Mutating a nanobody against an HdeA/HdeB family protein

The nanobody covered a mostly helical surface of an HdeA/HdeB family protein from Qipengyuania, where tyrosines and small hydrophobic residues lay among charged and polar side chains. All structures and binding outcomes described here were computed, and none was measured experimentally.

Target sequence, possibly one domain of the protein: MNKSSFSVAALAIASIATSPLAAKESENEKSMRQIAECGYVIYQVEREGIALEYGAETWDSIVSQVSQGTGLEARPYLEMAQAKYKRMERKMGADYTFERLKKRALECNAQL

Starting nanobody: EVQLVESGGGLVQAGGSLRLSCVASGITLGRFSNAWYRQPPGNERDWVATINKEGTNYADSVKGRFTVSRDNAKNTLYLQMNSLEPEDTATYYCWDHFEVIWGQGTLVTVSS

Residues are numbered sequentially along each chain, without an antibody numbering scheme. Each round mutated the working design, the best found up to that point.

Round 1. Mutating phenylalanine 98 to serine and valine 100 to isoleucine, both in CDR3, was predicted to be severely damaging. Phe98 had lain against target Gly39, Tyr43, Ala56, Trp59, Asp60 and Leu78, and Val100 against Tyr40, Leu78, Glu79 and Gln82. The variant had no reliable pose, and neither mutation could be blamed alone.

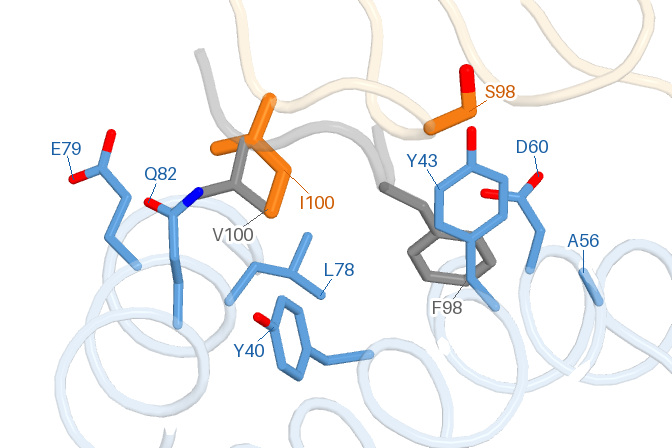
Phenylalanine 98 to serine and valine 100 to isoleucine near target Tyr43, Leu78 and Gln82, with old side chains gray, new ones orange and target residues blue. Throughout, dashed lines are the polar contacts of just the one model drawn; the text goes by what most predictions agree on, which may be fewer bonds.

Round 2. Changing CDR3 glutamate 99 to aspartate was predicted to be tolerated, ranking about level. The shorter acid kept the salt bridge to target Arg47 and the packing and hydrogen bond with Tyr43. Without a gain, Glu99 stayed.

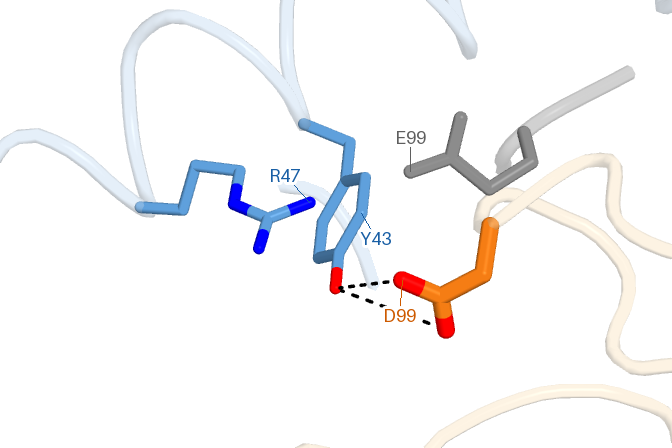
Glutamate 99 to aspartate beside target Tyr43 and Arg47.

Round 3. With CDR1 phenylalanine 32 changed to histidine and glutamate 99 to phenylalanine, the design ranked lower. Phe32 had rested on target Tyr43, Ala56, Glu57 and Asp60. Removing the charge that paired with Arg47 may have contributed, but the pose was too uncertain to tell.

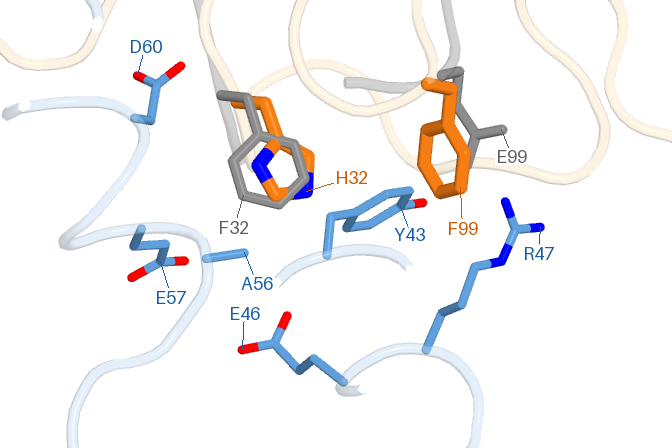
Phenylalanine 32 to histidine and glutamate 99 to phenylalanine, laid onto the earlier pose near target Tyr43, Arg47 and Asp60.

Round 4. Phenylalanine 98 to serine, paired with valine 100 to methionine, scored far below the working design. Again no dependable pose emerged. The serine shared with round 1 suggested that losing the ring mattered, although position 100 had changed both times.

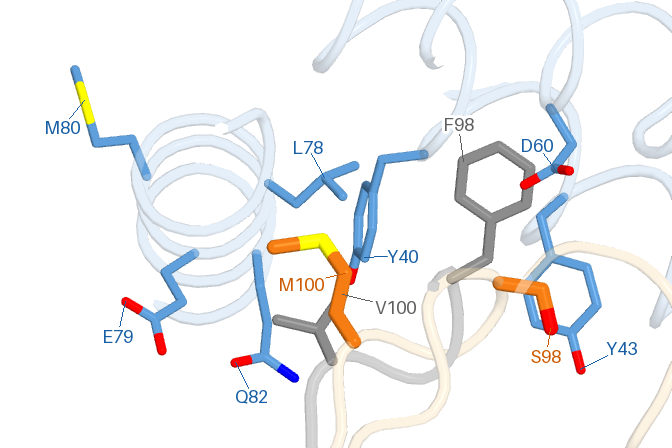
Phenylalanine 98 to serine and valine 100 to methionine, laid onto the earlier pose near target Tyr40, Tyr43 and Leu78.

Round 5. Mutating CDR2 glutamate 54 to leucine and phenylalanine 98 to tyrosine was predicted to be advantageous. Tyr98 gave up target Ala56 and Trp59 but kept its other packing, adding a hydrogen bond to Asp60 and a backbone one to Gln44. Position 54, previously grazing Ser61, now also brushed Ser64 and Gln65. Binder Tyr37 gained a hydrogen bond to Glu73, while His97 lost Asp60 and Val63. Both mutations were carried forward, their contributions unseparated.

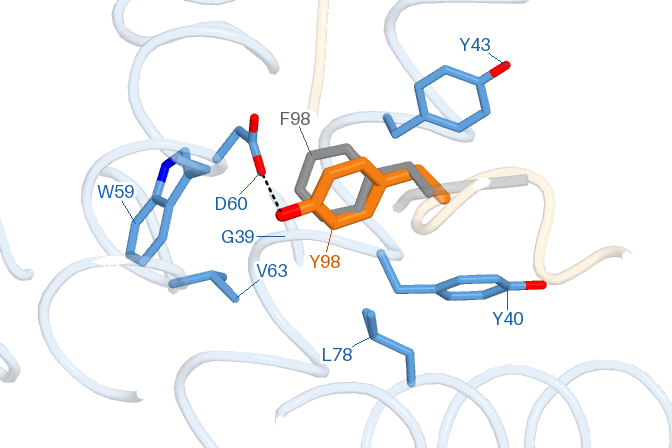
Phenylalanine 98 to tyrosine among target Gly39, Tyr43, Asp60 and Leu78.

Round 6. When CDR2 asparagine 57 went to tyrosine and tyrosine 98 to phenylalanine, the modelled interaction got weaker. Either residue at 57 only skimmed target Gln68. Phe98 still packed but lacked the hydrogen bonds to Asp60 and Gln44, and binder Tyr37 and Asn52 also lost hydrogen bonds, possibly reflecting a shifted fit.

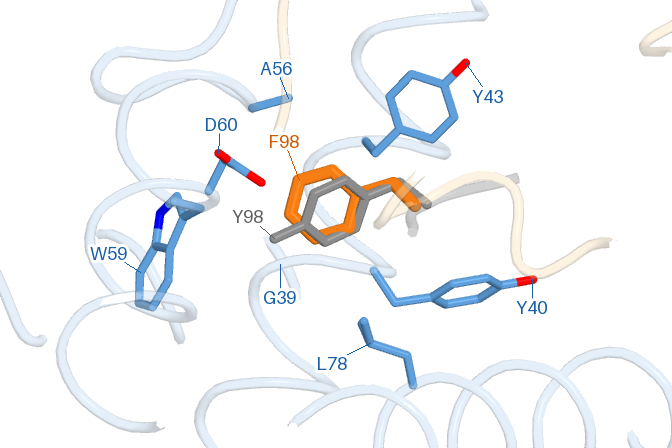
Tyrosine 98 to phenylalanine near target Tyr43, Ala56 and Asp60.

Round 7. Tyrosine 98 to serine was predicted to destabilize the complex greatly. No trustworthy pose remained. Serine has a hydroxyl but presumably could not fill the space between target Gly39, Tyr43, Asp60 and Leu78.

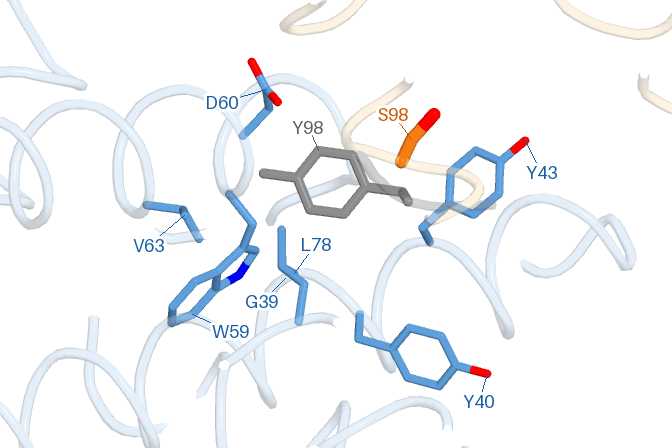
Tyrosine 98 to serine among target Gly39, Tyr43, Asp60 and Leu78.

Round 8. Changing histidine 97 to phenylalanine and glutamate 99 to tyrosine in CDR3 left the ranking essentially unchanged. Phe97 touched target Leu78 as histidine had. Tyr99 lost Tyr43 and lay against Arg47 in place of the salt bridge, which therefore seemed dispensable here. Neither mutation was kept.

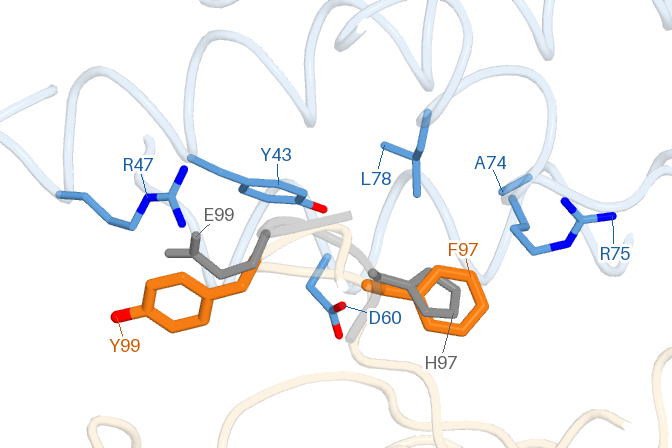
Histidine 97 to phenylalanine and glutamate 99 to tyrosine near target Tyr43, Arg47 and Leu78.

Round 9. Mutating CDR2 lysine 53 to serine was predicted to stabilize the complex greatly. Lys53 had formed a salt bridge with target Glu57, whereas serine made no persistent contact, so the contacts did not explain the gain. Immobilizing and desolvating a long, charged side chain may have cost more than the bridge returned. Ser53 joined the working design.

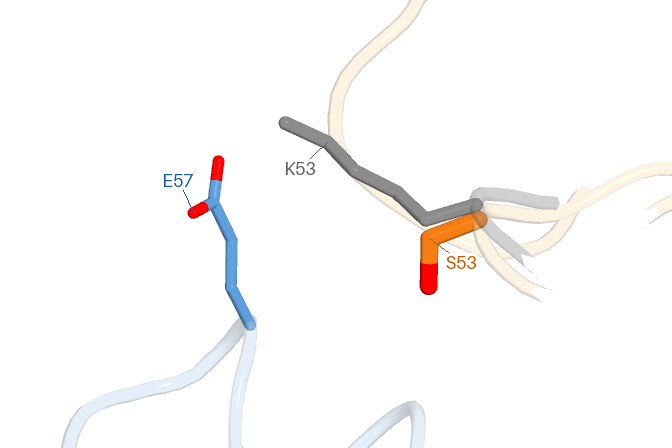
Lysine 53 to serine near target Glu57.

Round 10. Tyrosine 98 to phenylalanine, on its own, ranked far lower. The ring regained target Ala56 and Trp59 but lost the hydrogen bonds to Asp60 and Gln44, and binder Tyr37 lost its bond to Glu73. Since only a hydroxyl had been removed, that group appeared more valuable than the extra packing.

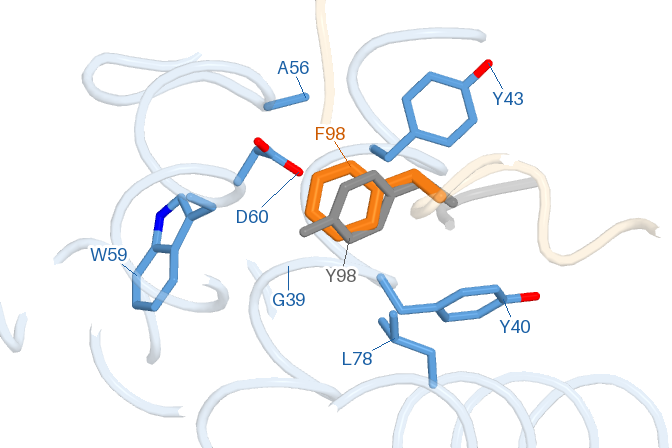
Tyrosine 98 to phenylalanine near target Ala56, Trp59 and Asp60.

Round 11. Changing CDR1 serine 33 to lysine was predicted to be damaging. Ser33 had hydrogen-bonded to target Asp60 through both backbone and side chain. Despite its complementary charge, lysine found no lasting partner, probably being too long for this close approach. Binder Tyr37 and Asn52 also lost their bonds to Glu73 and Ser64.

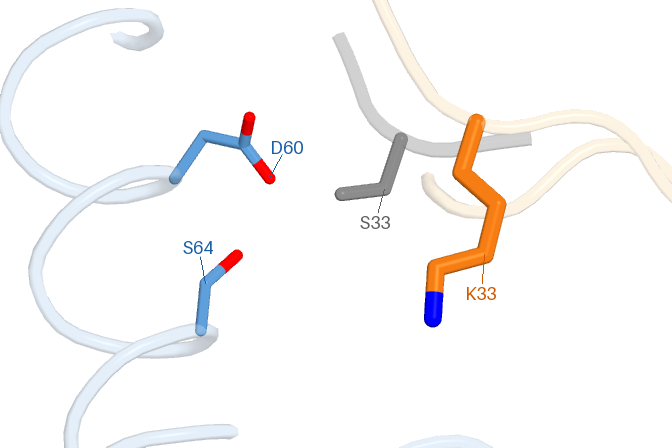
Serine 33 to lysine near target Asp60 and Ser64.

Round 12. With valine 100 mutated to leucine, the modelled interaction got much weaker. Leucine still touched target Tyr40, Leu78 and Gln82 but lost Glu79 and the backbone hydrogen bond to Gln82. Binder Tyr98 also lost its bond to Gln44, suggesting that the larger side chain displaced CDR3.

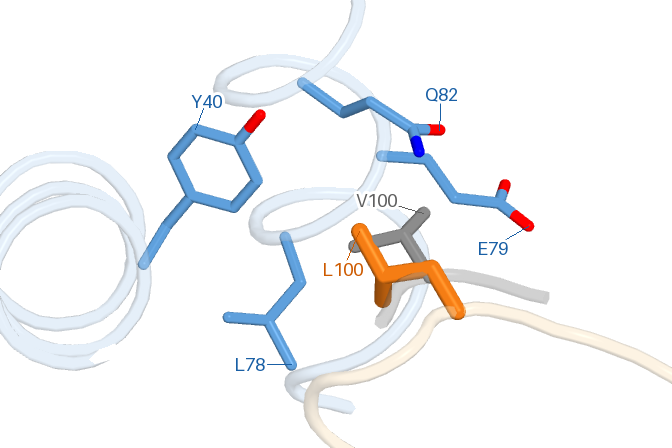
Valine 100 to leucine among target Tyr40, Leu78, Glu79 and Gln82.

Round 13. CDR1 arginine 31 to histidine, together with valine 100 to threonine, scored far below the working design. His31 gave up the salt bridge to target Glu46 and merely grazed Glu57 and Asp60. Thr100, shaped like valine but polar, hydrogen-bonded to Gln82 yet lost the backbone bond and the Glu79 packing. Either mutation could have been responsible.

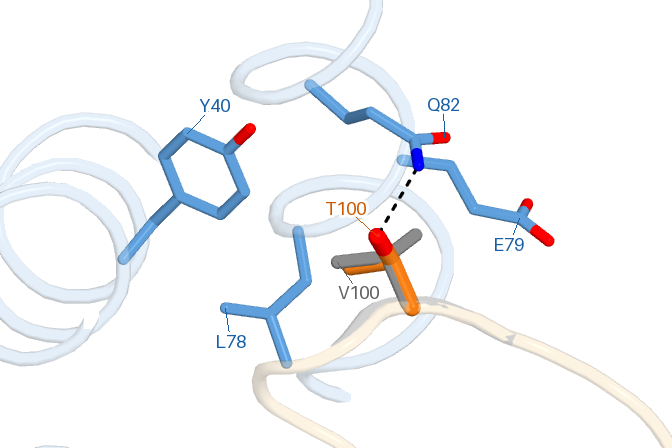
Valine 100 to threonine among target Tyr40, Leu78, Glu79 and Gln82.

Round 14. The mutation of phenylalanine 32 to threonine ranked higher. Threonine kept target Ala56 and Asp60 while releasing Tyr43 and Glu57, and binder Tyr98 gained packing on Tyr40. The smaller side chain may have given CDR3 room to settle. Thr32 was carried forward.

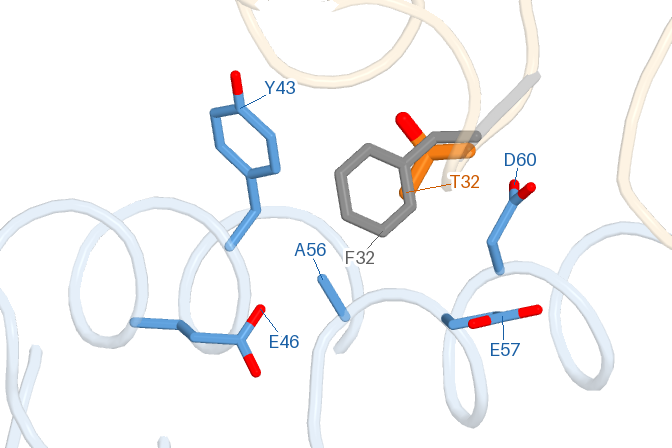
Phenylalanine 32 to threonine near target Tyr43, Ala56, Glu57 and Asp60.

Round 15. Serine 33 to asparagine was predicted to be highly damaging. Asparagine packed against and hydrogen-bonded to target Asp60, but the backbone bond disappeared, as did Thr32's packing and Tyr98's contact with Tyr40. As with lysine, added bulk probably kept the CDR1 backbone away from Asp60.

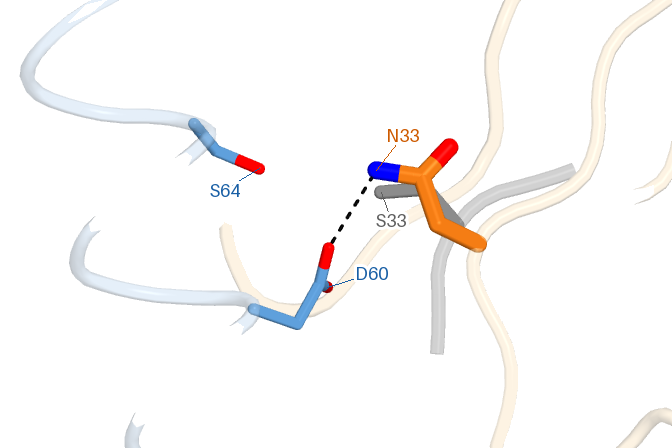
Serine 33 to asparagine near target Asp60 and Ser64.

Round 16. Changing leucine 54 to phenylalanine and tyrosine 98 to leucine was predicted to destabilize the complex markedly. Position 54 rested on target Ser61 either way. Leu98 kept much of the packing but lost Tyr40 and the hydrogen bonds to Asp60 and Gln44. This fitted a preference for tyrosine, although Phe54 may have contributed.

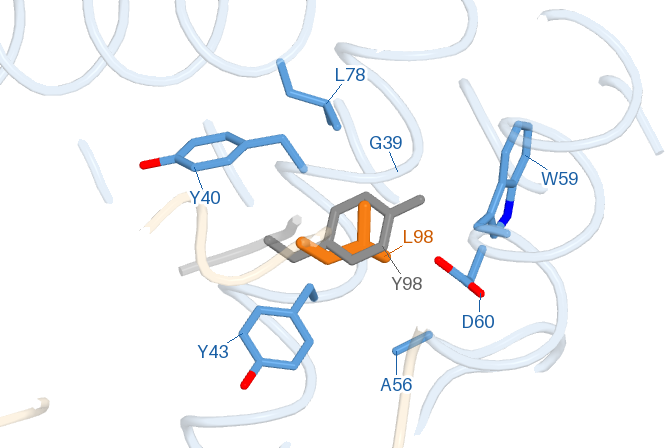
Tyrosine 98 to leucine near target Tyr40, Tyr43, Asp60 and Leu78.

Round 17. Mutating tryptophan 95 to asparagine, at the base of CDR3, left the design ranked far lower. Broad packing on target Arg75 and Glu79 gave way to a hydrogen bond with Arg75, and binder Tyr98 and Glu99 lost backbone bonds to Gln44 and Gln82. The indole probably both covered the target helix and braced the loop.

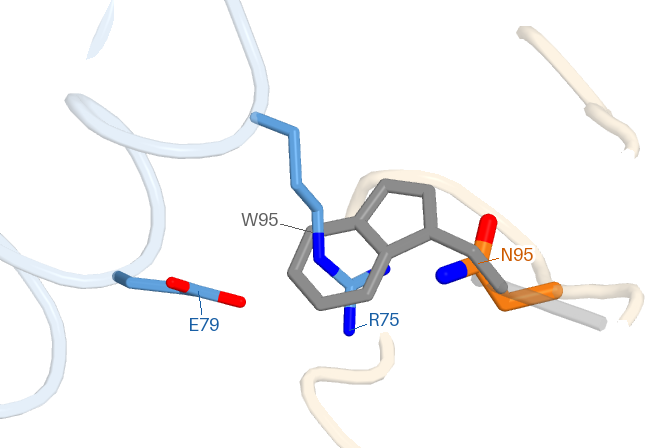
Tryptophan 95 to asparagine beside target Arg75 and Glu79.

The best design was that of round 14, carrying Thr32, Ser53, Leu54 and Tyr98. It ranked far above the start, and its interface was predicted with confidence.

Final nanobody: EVQLVESGGGLVQAGGSLRLSCVASGITLGRTSNAWYRQPPGNERDWVATINSLGTNYADSVKGRFTVSRDNAKNTLYLQMNSLEPEDTATYYCWDHYEVIWGQGTLVTVSS

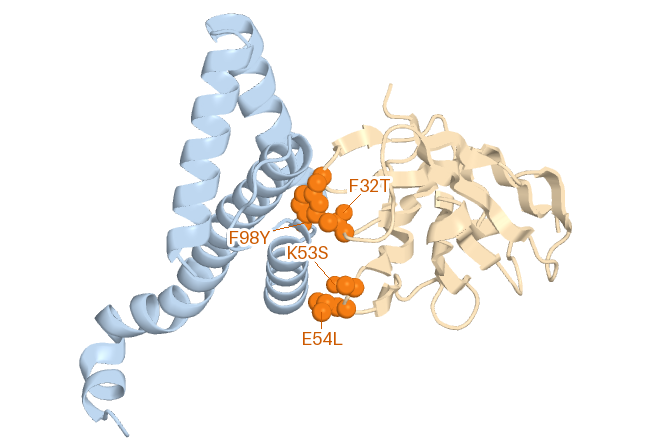
The final complex, with the target pale blue, the binder pale orange and side chains that differ from the start as orange spheres.

The predictions favored an interface carried by CDR3 and a close approach to target Asp60. Binder position 98 called for tyrosine, packing between Tyr43 and Leu78 while hydrogen-bonding to Asp60. Position 100 suited compact valine against Tyr40, Leu78 and Gln82, position 95 a broad tryptophan over Arg75, and position 33 a small serine beside Asp60. Threonine was preferred to phenylalanine at 32 and serine to lysine at 53, while position 99 was permissive. Arg31 and Leu54 remained, but neither was tested alone. The predictions argued against removing the ring or hydroxyl at 98, enlarging 33 or 100, shrinking 95, and assuming that a salt bridge to this acidic surface must help.